# Tuning an antibody against a UrcA family protein

The target is a UrcA family protein, and the sequence used here may represent one domain of it. The binding site consists of a loop and nearby helices, which mix charged side chains with hydrophobic ones.

Target sequence: MKIRLPAVAMLALIASGPARAAALSEAEATFLEQLVTASVVLEQRCTGYEVDGSGSVQLGARLLGSPDAAMAIIDAYAAAIKAHDGESYDPGKFRPEVAEAARRTFRRVRTDLIRNPKRACADHGESSAARGLLRRY

The binder is an antibody Fv, the variable domains of a heavy chain (HC) and a light chain (LC).

Starting design: VH: QVQLVQSGAEVKKPGASVKVSCKASGYTFTRFIIHWVRQAPGQGLEWMGWIDPHYGSTNYAQKVQGRVTMTADTSTSTAYMDLRSLRSDDTAVYYCARLGHRPSDTVWGQGTTVTVSS VL: DIVMTQTPLSLSVTPGQPASISCKSSQSLPFMLYGIALYWYLQKPGQPPQLLIYEVSNRFSGVPDRFSGSGSGTDFTLKISRVEAEDVGIYYCMQLTNGIATFGQGTKVEIK

Backbone model:
């Protein structure tokens, strides 16, 4: 004898099955790429740049349509860094597709900086500053 | 100094459960996840999963999924690994570890020998 | 999941001779803020693993310079320029992605 679940419980079980990784929208992917690029510029000690936190949120808000959408990507990126580093992270903020996309941008930008440090610092640093993620000092 | 100190050796029969403790000191317990890694006699290192002491979140290796529960008690800075329905091939040294990208973030417990025999 | 494959699984070396251990990942290992999360451990009998190399090529404090790591993409190598008696044990590569660690099978290094 099979136990029958009500239709609502059956839909909830289907809806709560294994989550598939959600693809980033084109706008989300663009913002993430630019966040990661700026992070690599700062981490590689390209001189003359510092973080512009409000500029970063404003950029994301323009690209994604709201400051909340921008913060969601920023938070997912921070969670990806913490997860990679073996630190405690909020599982509600962690998005596998963000971590995966961030890894691809890290590889590309870091390769540029290894191959031609001065040109890559200038190119990525200036583009990040023009976008509002970094500021010159 | 950062330390992970584990509970003592255990001898169990097949079908029983074992709960290994891992007491952390010298750092903020809730800041880092705790990994569990085991090693059967003459075998390699096998990752079992981790516990995040702050959020209580876990991630278990597929091989032990459904038989393992990892918990943390923040009031005592102690992580626990509970392995149920023990089999003879669960005989191993069980390590807790803080694994991080930076070398200063990496710490291993001394290991806990669990022997499963009839 | 990322699978780490070590070769050889066993290595018998004349003292003073070089040794080389290969570690291959099933997919390219991620770069994050600090680099590729590829590590080498040495486990001596009766001891927990001890860190030798972090982030592909960086020696941990106190590790002799006869140990070196290299590699990129899916292919990584640990080299010991001149094996000494104290280097006996089982060597493991490990990757760490999003808090998930996976180990190679280990390479047992012995002195002839």
């Amino acid at each position: 004898m099979k136990i029958r679940l009500p239709a609502v419980a059956m839909l909830a079980l289907i809806a709560s099955g294994p989550a598939r990784a959600a693809a980033l929208s084109e706008a989300e992917a663009t913002f993430l790429e630019q966040l990661v690029t700026a992070s690599v510029v700062l981490e590689q000690r390209c001189t003359g740049y510092e973080v512009d936190g409000s500029g970063s949120v404003q950029l994301g808000a323009r690209l994604l349509g709201s400051p909340d959408a921008a913060m969601a990507i920023i938070d997912a990126y921070a969670a990806a860094i913490k997860a990679h580093d073996g630190e405690s992270y909020d599982p509600g903020k962690f998005r596998p597709e963000v971590a995966e996309a961030a890894r691809r941008t890290f590889r590309r930008v870091r390769t540029d900086l290894i191959r031609n440090p001065k040109r890559a610092c200038a190119d990525h640093g200036e583009s990040s500053a023009a976008r509002g993620l970094l500021r010159r000092y | 100094q950062v330390q992970l100190v584990q509970s003592g050796a255990e001898v169990k029969k097949p079908g029983a459960s074992v709960k290994v403790s891992c007491k952390a000191s010298g750092y903020t317990f809730t800041r880092f996840i705790i990994h569990w890694v085991r090693q059967a006699p003459g075998q390699g290192l096998e990752w079992m999963g981790w516990i995040d002491p702050h959020y209580g979140s876990t991630n278990y290796a597929q091989k032990v999924q459904g038989r393992v529960t990892m918990t943390a008690d923040t009031s005592t800075s102690t992580a626990y690994m509970d392995l149920r329905s023990l089999r003879s091939d669960d005989t191993a040294v069980y390590y807790c570890a803080r694994l991080g990208h930076r070398p200063s973030d990496t710490v291993w417990g001394q290991g806990t020998t669990v022997t499963v025999s009839s | 999941d990322i699978v780490m494959t070590q070769t050889p699984l066993s290595l018998s070396v004349t003292p003073g001779q070089p040794a080389s251990i290969s570690c291959k990942s099933s997919q390219s290992l991620p770069f994050m803020l600090y680099g590729i999360a590829l590590y080498w451990y040495l486990q001596k009998p009766g001891q927990p693993p001890q860190l030798l190399i972090y982030e592909v090529s960086n020696r941990f404090s106190g590790v002799p310079d006869r140990f070196s790591g290299s590699g990129s993409g899916t292919d990584f190598t640990l080299k010991i320029s001149r094996v000494e008696a104290e280097d006996v044990g089982i060597y493991y590569c490990m990757q760490l992605t999003n808090g998930i660690a996976t180990f190679g099978q280990g390479t047992k290094v012995e002195i002839k």

All structures and outcomes here come from model predictions, not from experiments. Binder residues carry an HC or LC prefix, target residues carry none, and numbering runs sequentially along each chain. Each step mutates the reference, meaning the best design so far, and is judged against it.

At the start, the HC binding loops CDR-H1 and CDR-H2 hold the target loop from G86 to P91. CDR-L1 lies against the helices around H84 and F106.

## 1. LC F31E and LC G35Q

Do LC F31E and LC G35Q favour binding or disfavour it?

Result: Neither, according to the prediction, so the reference stays.

LC F31 rests against F106, R107 and R110. Glutamate gives up R107 but forms a salt bridge with R110. The new glutamine also hydrogen-bonds to R110, where glycine only grazed H84, and LC Y34 gains a hydrogen bond to D85. These polar gains may simply offset the lost aromatic packing.

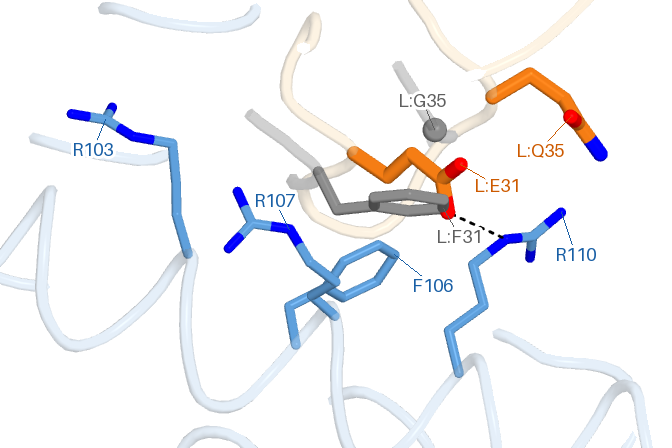
LC F31E and LC G35Q near R103, F106, R107 and R110, with old side chains gray, new ones orange and target residues blue. These views use one predicted model apiece and draw its polar contacts as dashes; the text goes by what most predictions agree on, which may be fewer bonds.

## 2. LC L29Q

For binding, is LC L29Q an improvement or a regression?

Result: Neither; it is predicted to perform on par and is not kept.

The leucine has no stable contact with the target, and glutamine only brushes R107. Nearby, LC F31 picks up R103 and LC L33 picks up A102, without evident benefit. The position appears peripheral.

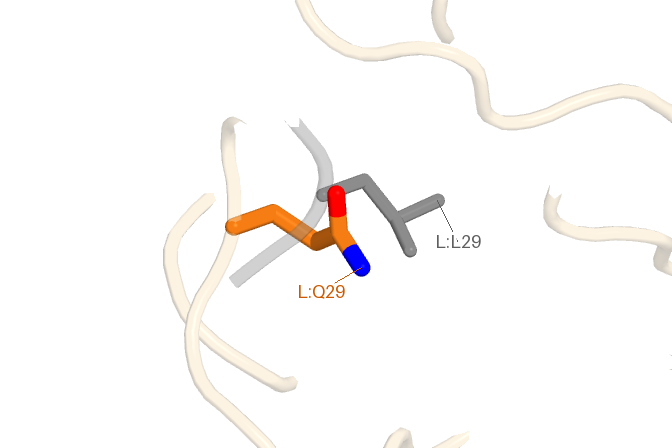
LC L29Q, with no target residue close enough to draw.

## 3. HC G100R and LC G99L

Would HC G100R with LC G99L make binding worse or better?

Result: Better, the model predicts. This variant becomes the reference.

Both glycines hardly reach the target. In CDR-H3, the new arginine hydrogen-bonds to the D85 backbone and forms a salt bridge with E87, a good match for this acidic stretch. In CDR-L3, leucine settles against the small, nonpolar A83.

The binder also shifts. HC R102 pairs with E43, LC L33 gains a backbone hydrogen bond to H84 and contact with R103, and HC S57 eases away from P91. Neither mutation can be credited separately.

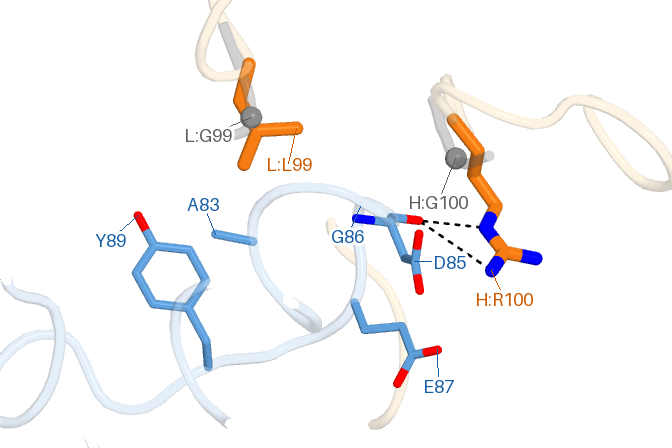
LC G99L and HC G100R with A83, D85, G86, E87 and Y89.

## 4. HC R31Y and HC S57I

Should HC R31Y with HC S57I be adopted or avoided?

Result: Avoided, as predicted binding drops sharply.

HC R31 forms a salt bridge with E87 and a backbone hydrogen bond with S88, while HC S57 only skims P91. The model cannot place the variant reliably, so its contacts are unknown. Removing the positive charge beside E87 is a plausible cause, though the isoleucine could contribute.

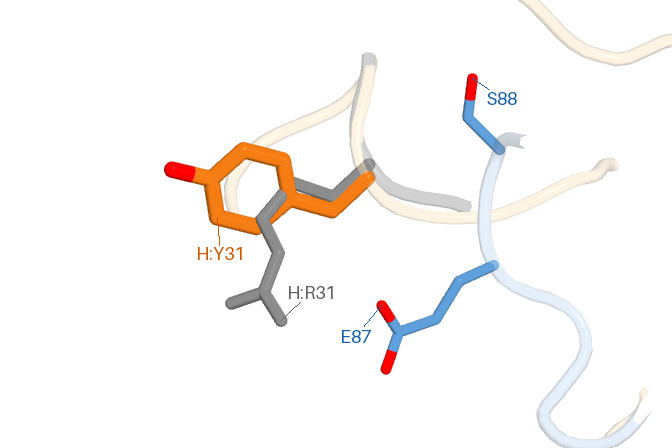
HC R31Y beside E87 and S88, with the variant laid onto the reference pose.

## 5. HC R31L and HC Y55F

Does combining HC R31L and HC Y55F favour binding or disfavour it?

Result: It strongly disfavours predicted binding.

Leucine cannot reproduce the arginine's salt bridge to E87. Phenylalanine keeps the ring that HC Y55 lays against Y89, D90 and P91, but lacks its hydroxyl. Again, no dependable pose emerges. Two large losses now involve HC R31, which suggests that it matters, although neither isolates it.

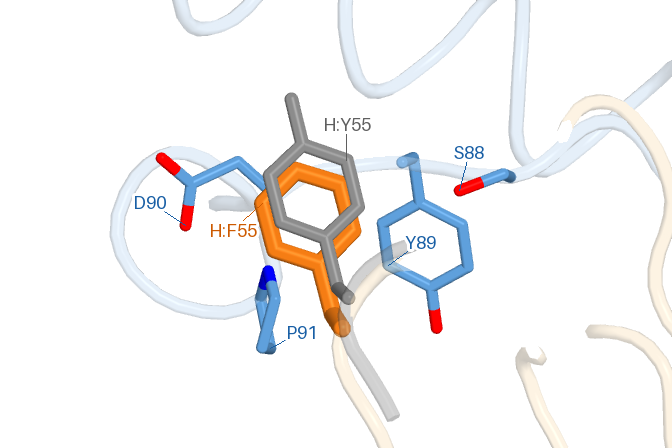
HC Y55F with S88, Y89, D90 and P91.

## 6. HC Y55S and LC L33H

Is HC Y55S with LC L33H an improvement or a regression against the reference?

Result: A large regression in computed binding.

Serine removes the ring that covers Y89, D90 and P91. Histidine puts a polar group where LC L33 nestles among I81, H84, R103 and F106. Either change could undermine packing, but the modelled complex is too uncertain to show how.

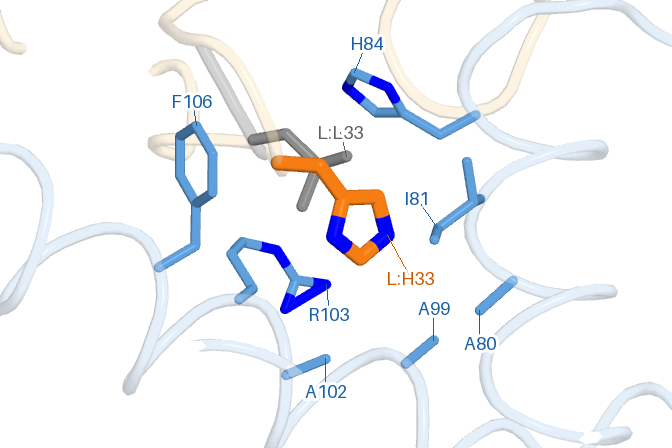
LC L33H among A80, I81, H84, A102, R103 and F106.

## 7. HC R102G and LC L99V

Would HC R102G and LC L99V leave the antibody worse or better at binding?

Result: Worse, by the prediction.

Glycine loses the salt bridge between HC R102 and E43 and makes no lasting contact. Valine, though shorter than leucine, still reaches A83. As the pose moves, HC R100 gains packing against D85, but LC L33 loses R103 and LC Y34 loses F106. The cost may come from the missing charge pair, the looser CDR-L1, or both.

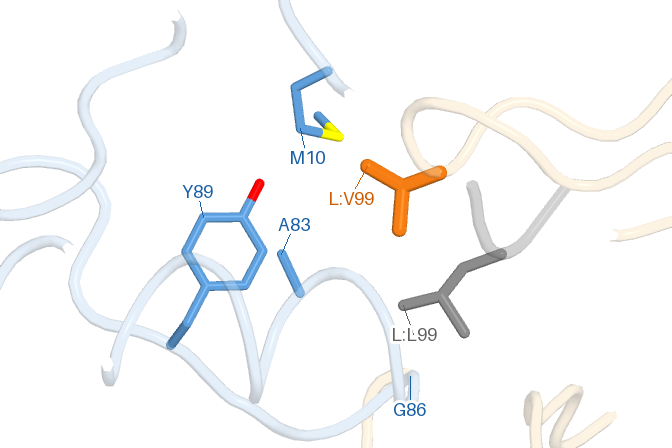
LC L99V with M10, A83, G86 and Y89.

## 8. HC Y55S and LC L33F

Is HC Y55S with LC L33F a pair to keep or to avoid?

Result: One to avoid, since modelled binding falls steeply.

Serine again strips away the ring beside Y89, D90 and P91, while phenylalanine adds bulk at the leucine's spot near I81 and F106. With no trustworthy pose, this step alone cannot separate the two effects.

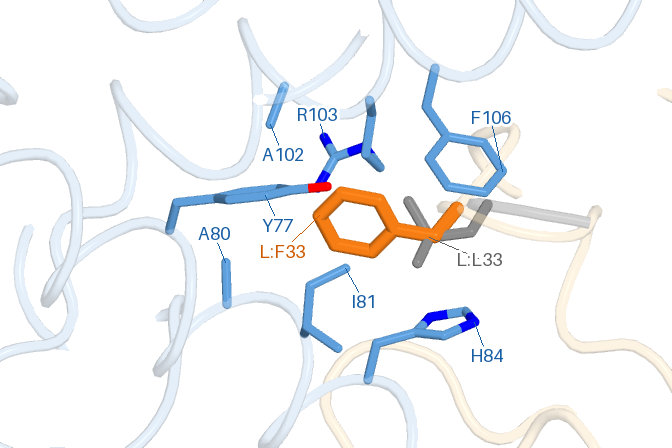
LC L33F with Y77, A80, I81, H84, A102, R103 and F106.

## 9. LC L33F

Does LC L33F alone favour binding or disfavour it?

Result: It favours predicted binding and joins the reference.

Phenylalanine retains the leucine's packing against I81, H84, R103 and F106 and extends to A80 and A102. The backbone hydrogen bond to H84 disappears, but filling this largely hydrophobic pocket seems to outweigh that.

The step 8 variant differs from this one only by HC Y55S, so that mutation accounts for its large loss.

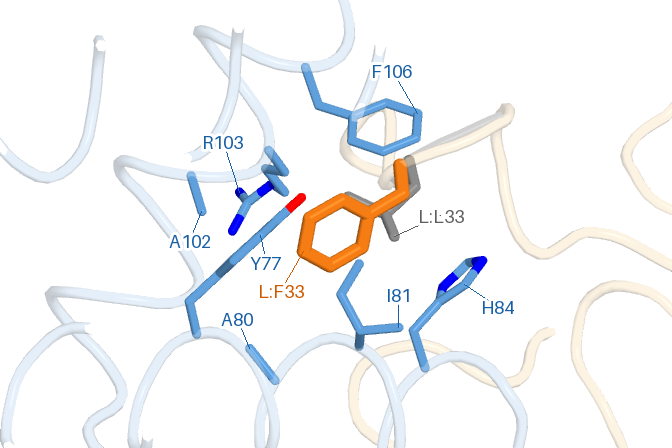
LC L33F among Y77, A80, I81, H84, A102, R103 and F106.

## 10. LC F33S

In binding terms, is LC F33S an improvement or a regression?

Result: A severe predicted regression.

The phenylalanine's broad packing gives way to glancing contacts with E43, H84, D85, F106 and R110. The binder moves, and despite some new contacts elsewhere, HC I33 loses its packing against E87 and Y89. Serine is probably too small and polar to anchor CDR-L1 in the pocket.

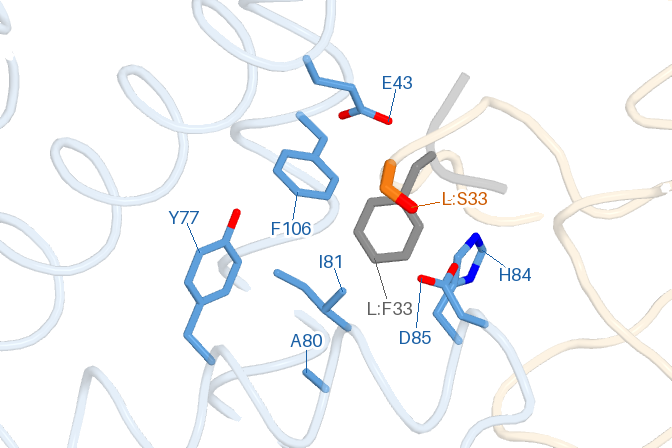
LC F33S with E43, Y77, A80, I81, H84, D85 and F106.

## 11. HC L99V and HC H101S

Would HC L99V with HC H101S make this a worse binder or a better one?

Result: A better one, in the prediction. Both mutations enter the reference.

At HC position 99, leucine and valine alike only graze G86. HC S101 preserves the histidine's packing and hydrogen bond with H84 and adds a bond to its backbone. A compact hydroxyl may fit here more easily than a ring, although an indirect effect of the valine cannot be excluded.

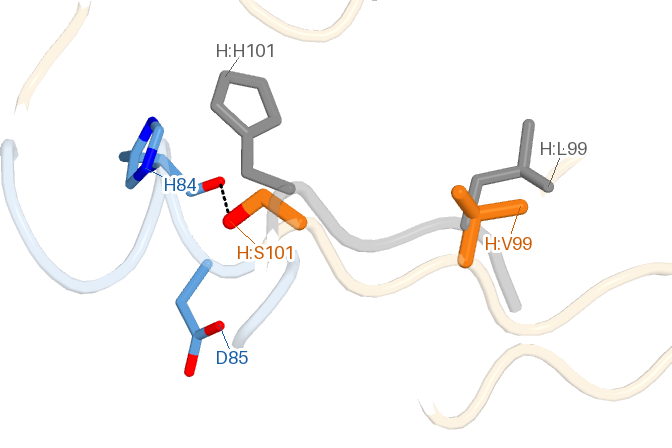
HC H101S and HC L99V with H84 and D85.

## 12. HC S101D and LC F33L

Should HC S101D with LC F33L be avoided or taken up?

Result: Avoided, because expected binding is far weaker.

Aspartate still touches H84 but loses the serine's hydrogen bonds, and its negative charge may sit poorly near D85. Returning to LC L33 restores a backbone bond to H84 but gives up A80 and A102, undoing step 9. HC R102 regains a salt bridge with E43, which does not rescue the pair.

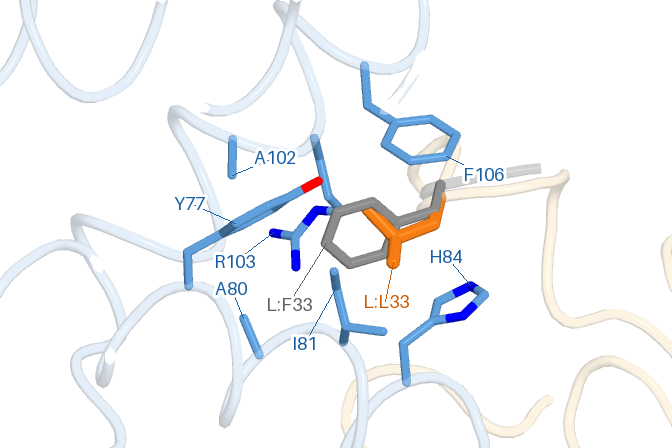
LC F33L with Y77, A80, I81, H84, A102, R103 and F106.

## 13. LC Y34K

Does LC Y34K favour binding or disfavour it?

Result: It disfavours binding in the model.

The tyrosine hydrogen-bonds to E43 and lies against E43, F106 and R110. Lysine forms a salt bridge with E43 and still contacts the other two, but brings a positive charge near R110. Meanwhile, HC S101 trades its hydrogen bonds with H84 for one with D85, and HC I33 loses packing against G86. The new charge pair apparently cannot cover these costs.

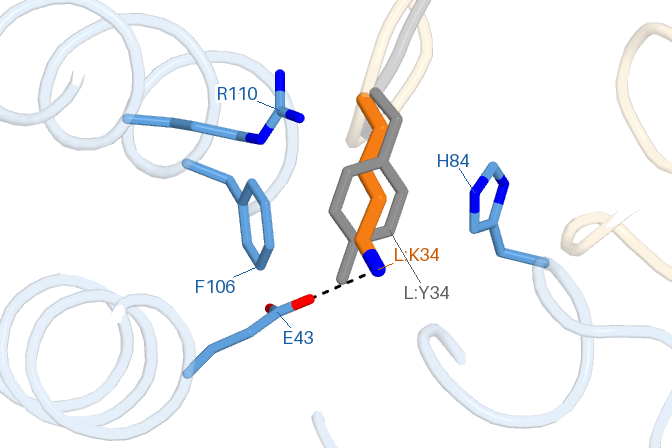
LC Y34K with E43, H84, F106 and R110.

## 14. LC F31P

Is LC F31P an improvement or a regression over the reference?

Result: Neither; computed binding is about level, and the reference stands.

Proline leans on R107 as phenylalanine does, and both LC P31 and LC M32 gain backbone hydrogen bonds to it. HC S101 loses a hydrogen bond to H84. As in step 1, an aromatic ring seems optional here.

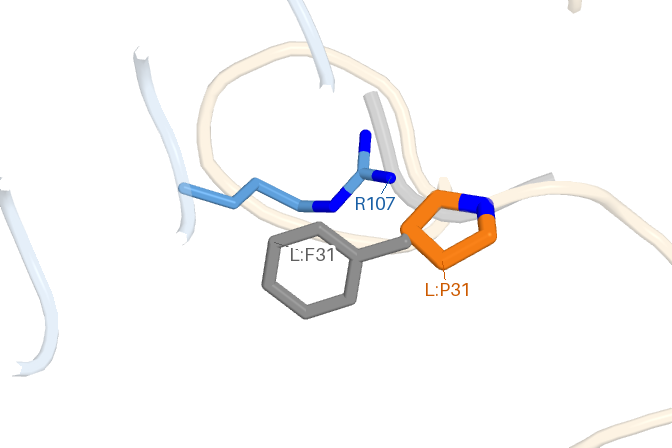
LC F31P beside R107.

## 15. HC D52L

Would HC D52L make binding worse or better?

Result: Worse, the model predicts.

The aspartate hydrogen-bonds to S88 and the Y89 backbone. Leucine offers only packing, against Y89 and P91, while HC W50 loses Y89 and LC M32 loses H84. This edge of the target loop appears to need a polar partner.

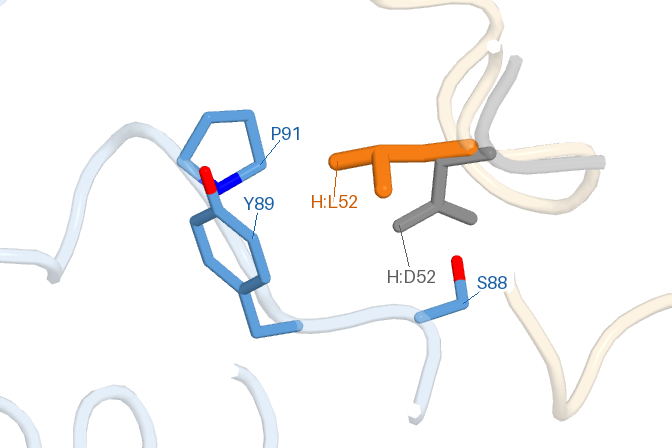
HC D52L with S88, Y89 and P91.

## What this target wants from a binder

The best design is the one from step 11, with far better predicted binding than the start and a confidently modelled interface. It carries HC L99V, HC G100R, HC H101S, LC L33F and LC G99L.

Final design: VH: QVQLVQSGAEVKKPGASVKVSCKASGYTFTRFIIHWVRQAPGQGLEWMGWIDPHYGSTNYAQKVQGRVTMTADTSTSTAYMDLRSLRSDDTAVYYCARVRSRPSDTVWGQGTTVTVSS VL: DIVMTQTPLSLSVTPGQPASISCKSSQSLPFMFYGIALYWYLQKPGQPPQLLIYEVSNRFSGVPDRFSGSGSGTDFTLKISRVEAEDVGIYYCMQLTNLIATFGQGTKVEIK

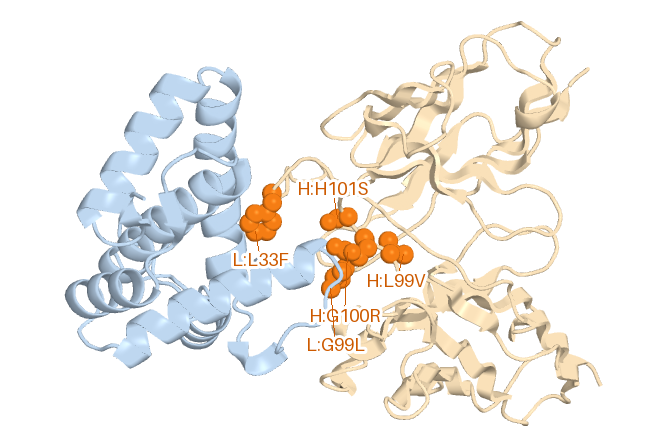
The final complex, with the target pale blue, the binder pale orange and side chains that differ from the start shown as orange spheres.

On the helices, the predictions favour a large hydrophobic side chain at LC position 33, where phenylalanine beats leucine and far outdoes serine. They prefer LC Y34 to lysine between E43 and R110. Paired mutations also support nonpolar LC L99 against A83 and small, neutral, hydrogen-bonding HC S101 against H84.

Along the target loop, they favour a hydrogen-bond acceptor at HC D52 and an aromatic ring at HC Y55. Positive charges facing E87, from HC R31 and HC R100, also look valuable, though neither is tested alone.

LC positions 29 and 31 tolerate the substitutions tried. The predictions argue against shrinking the aromatic anchors, removing positive charge near E87, placing an acid beside H84 and D85, or exchanging hydrogen bonds to the loop for hydrophobic bulk.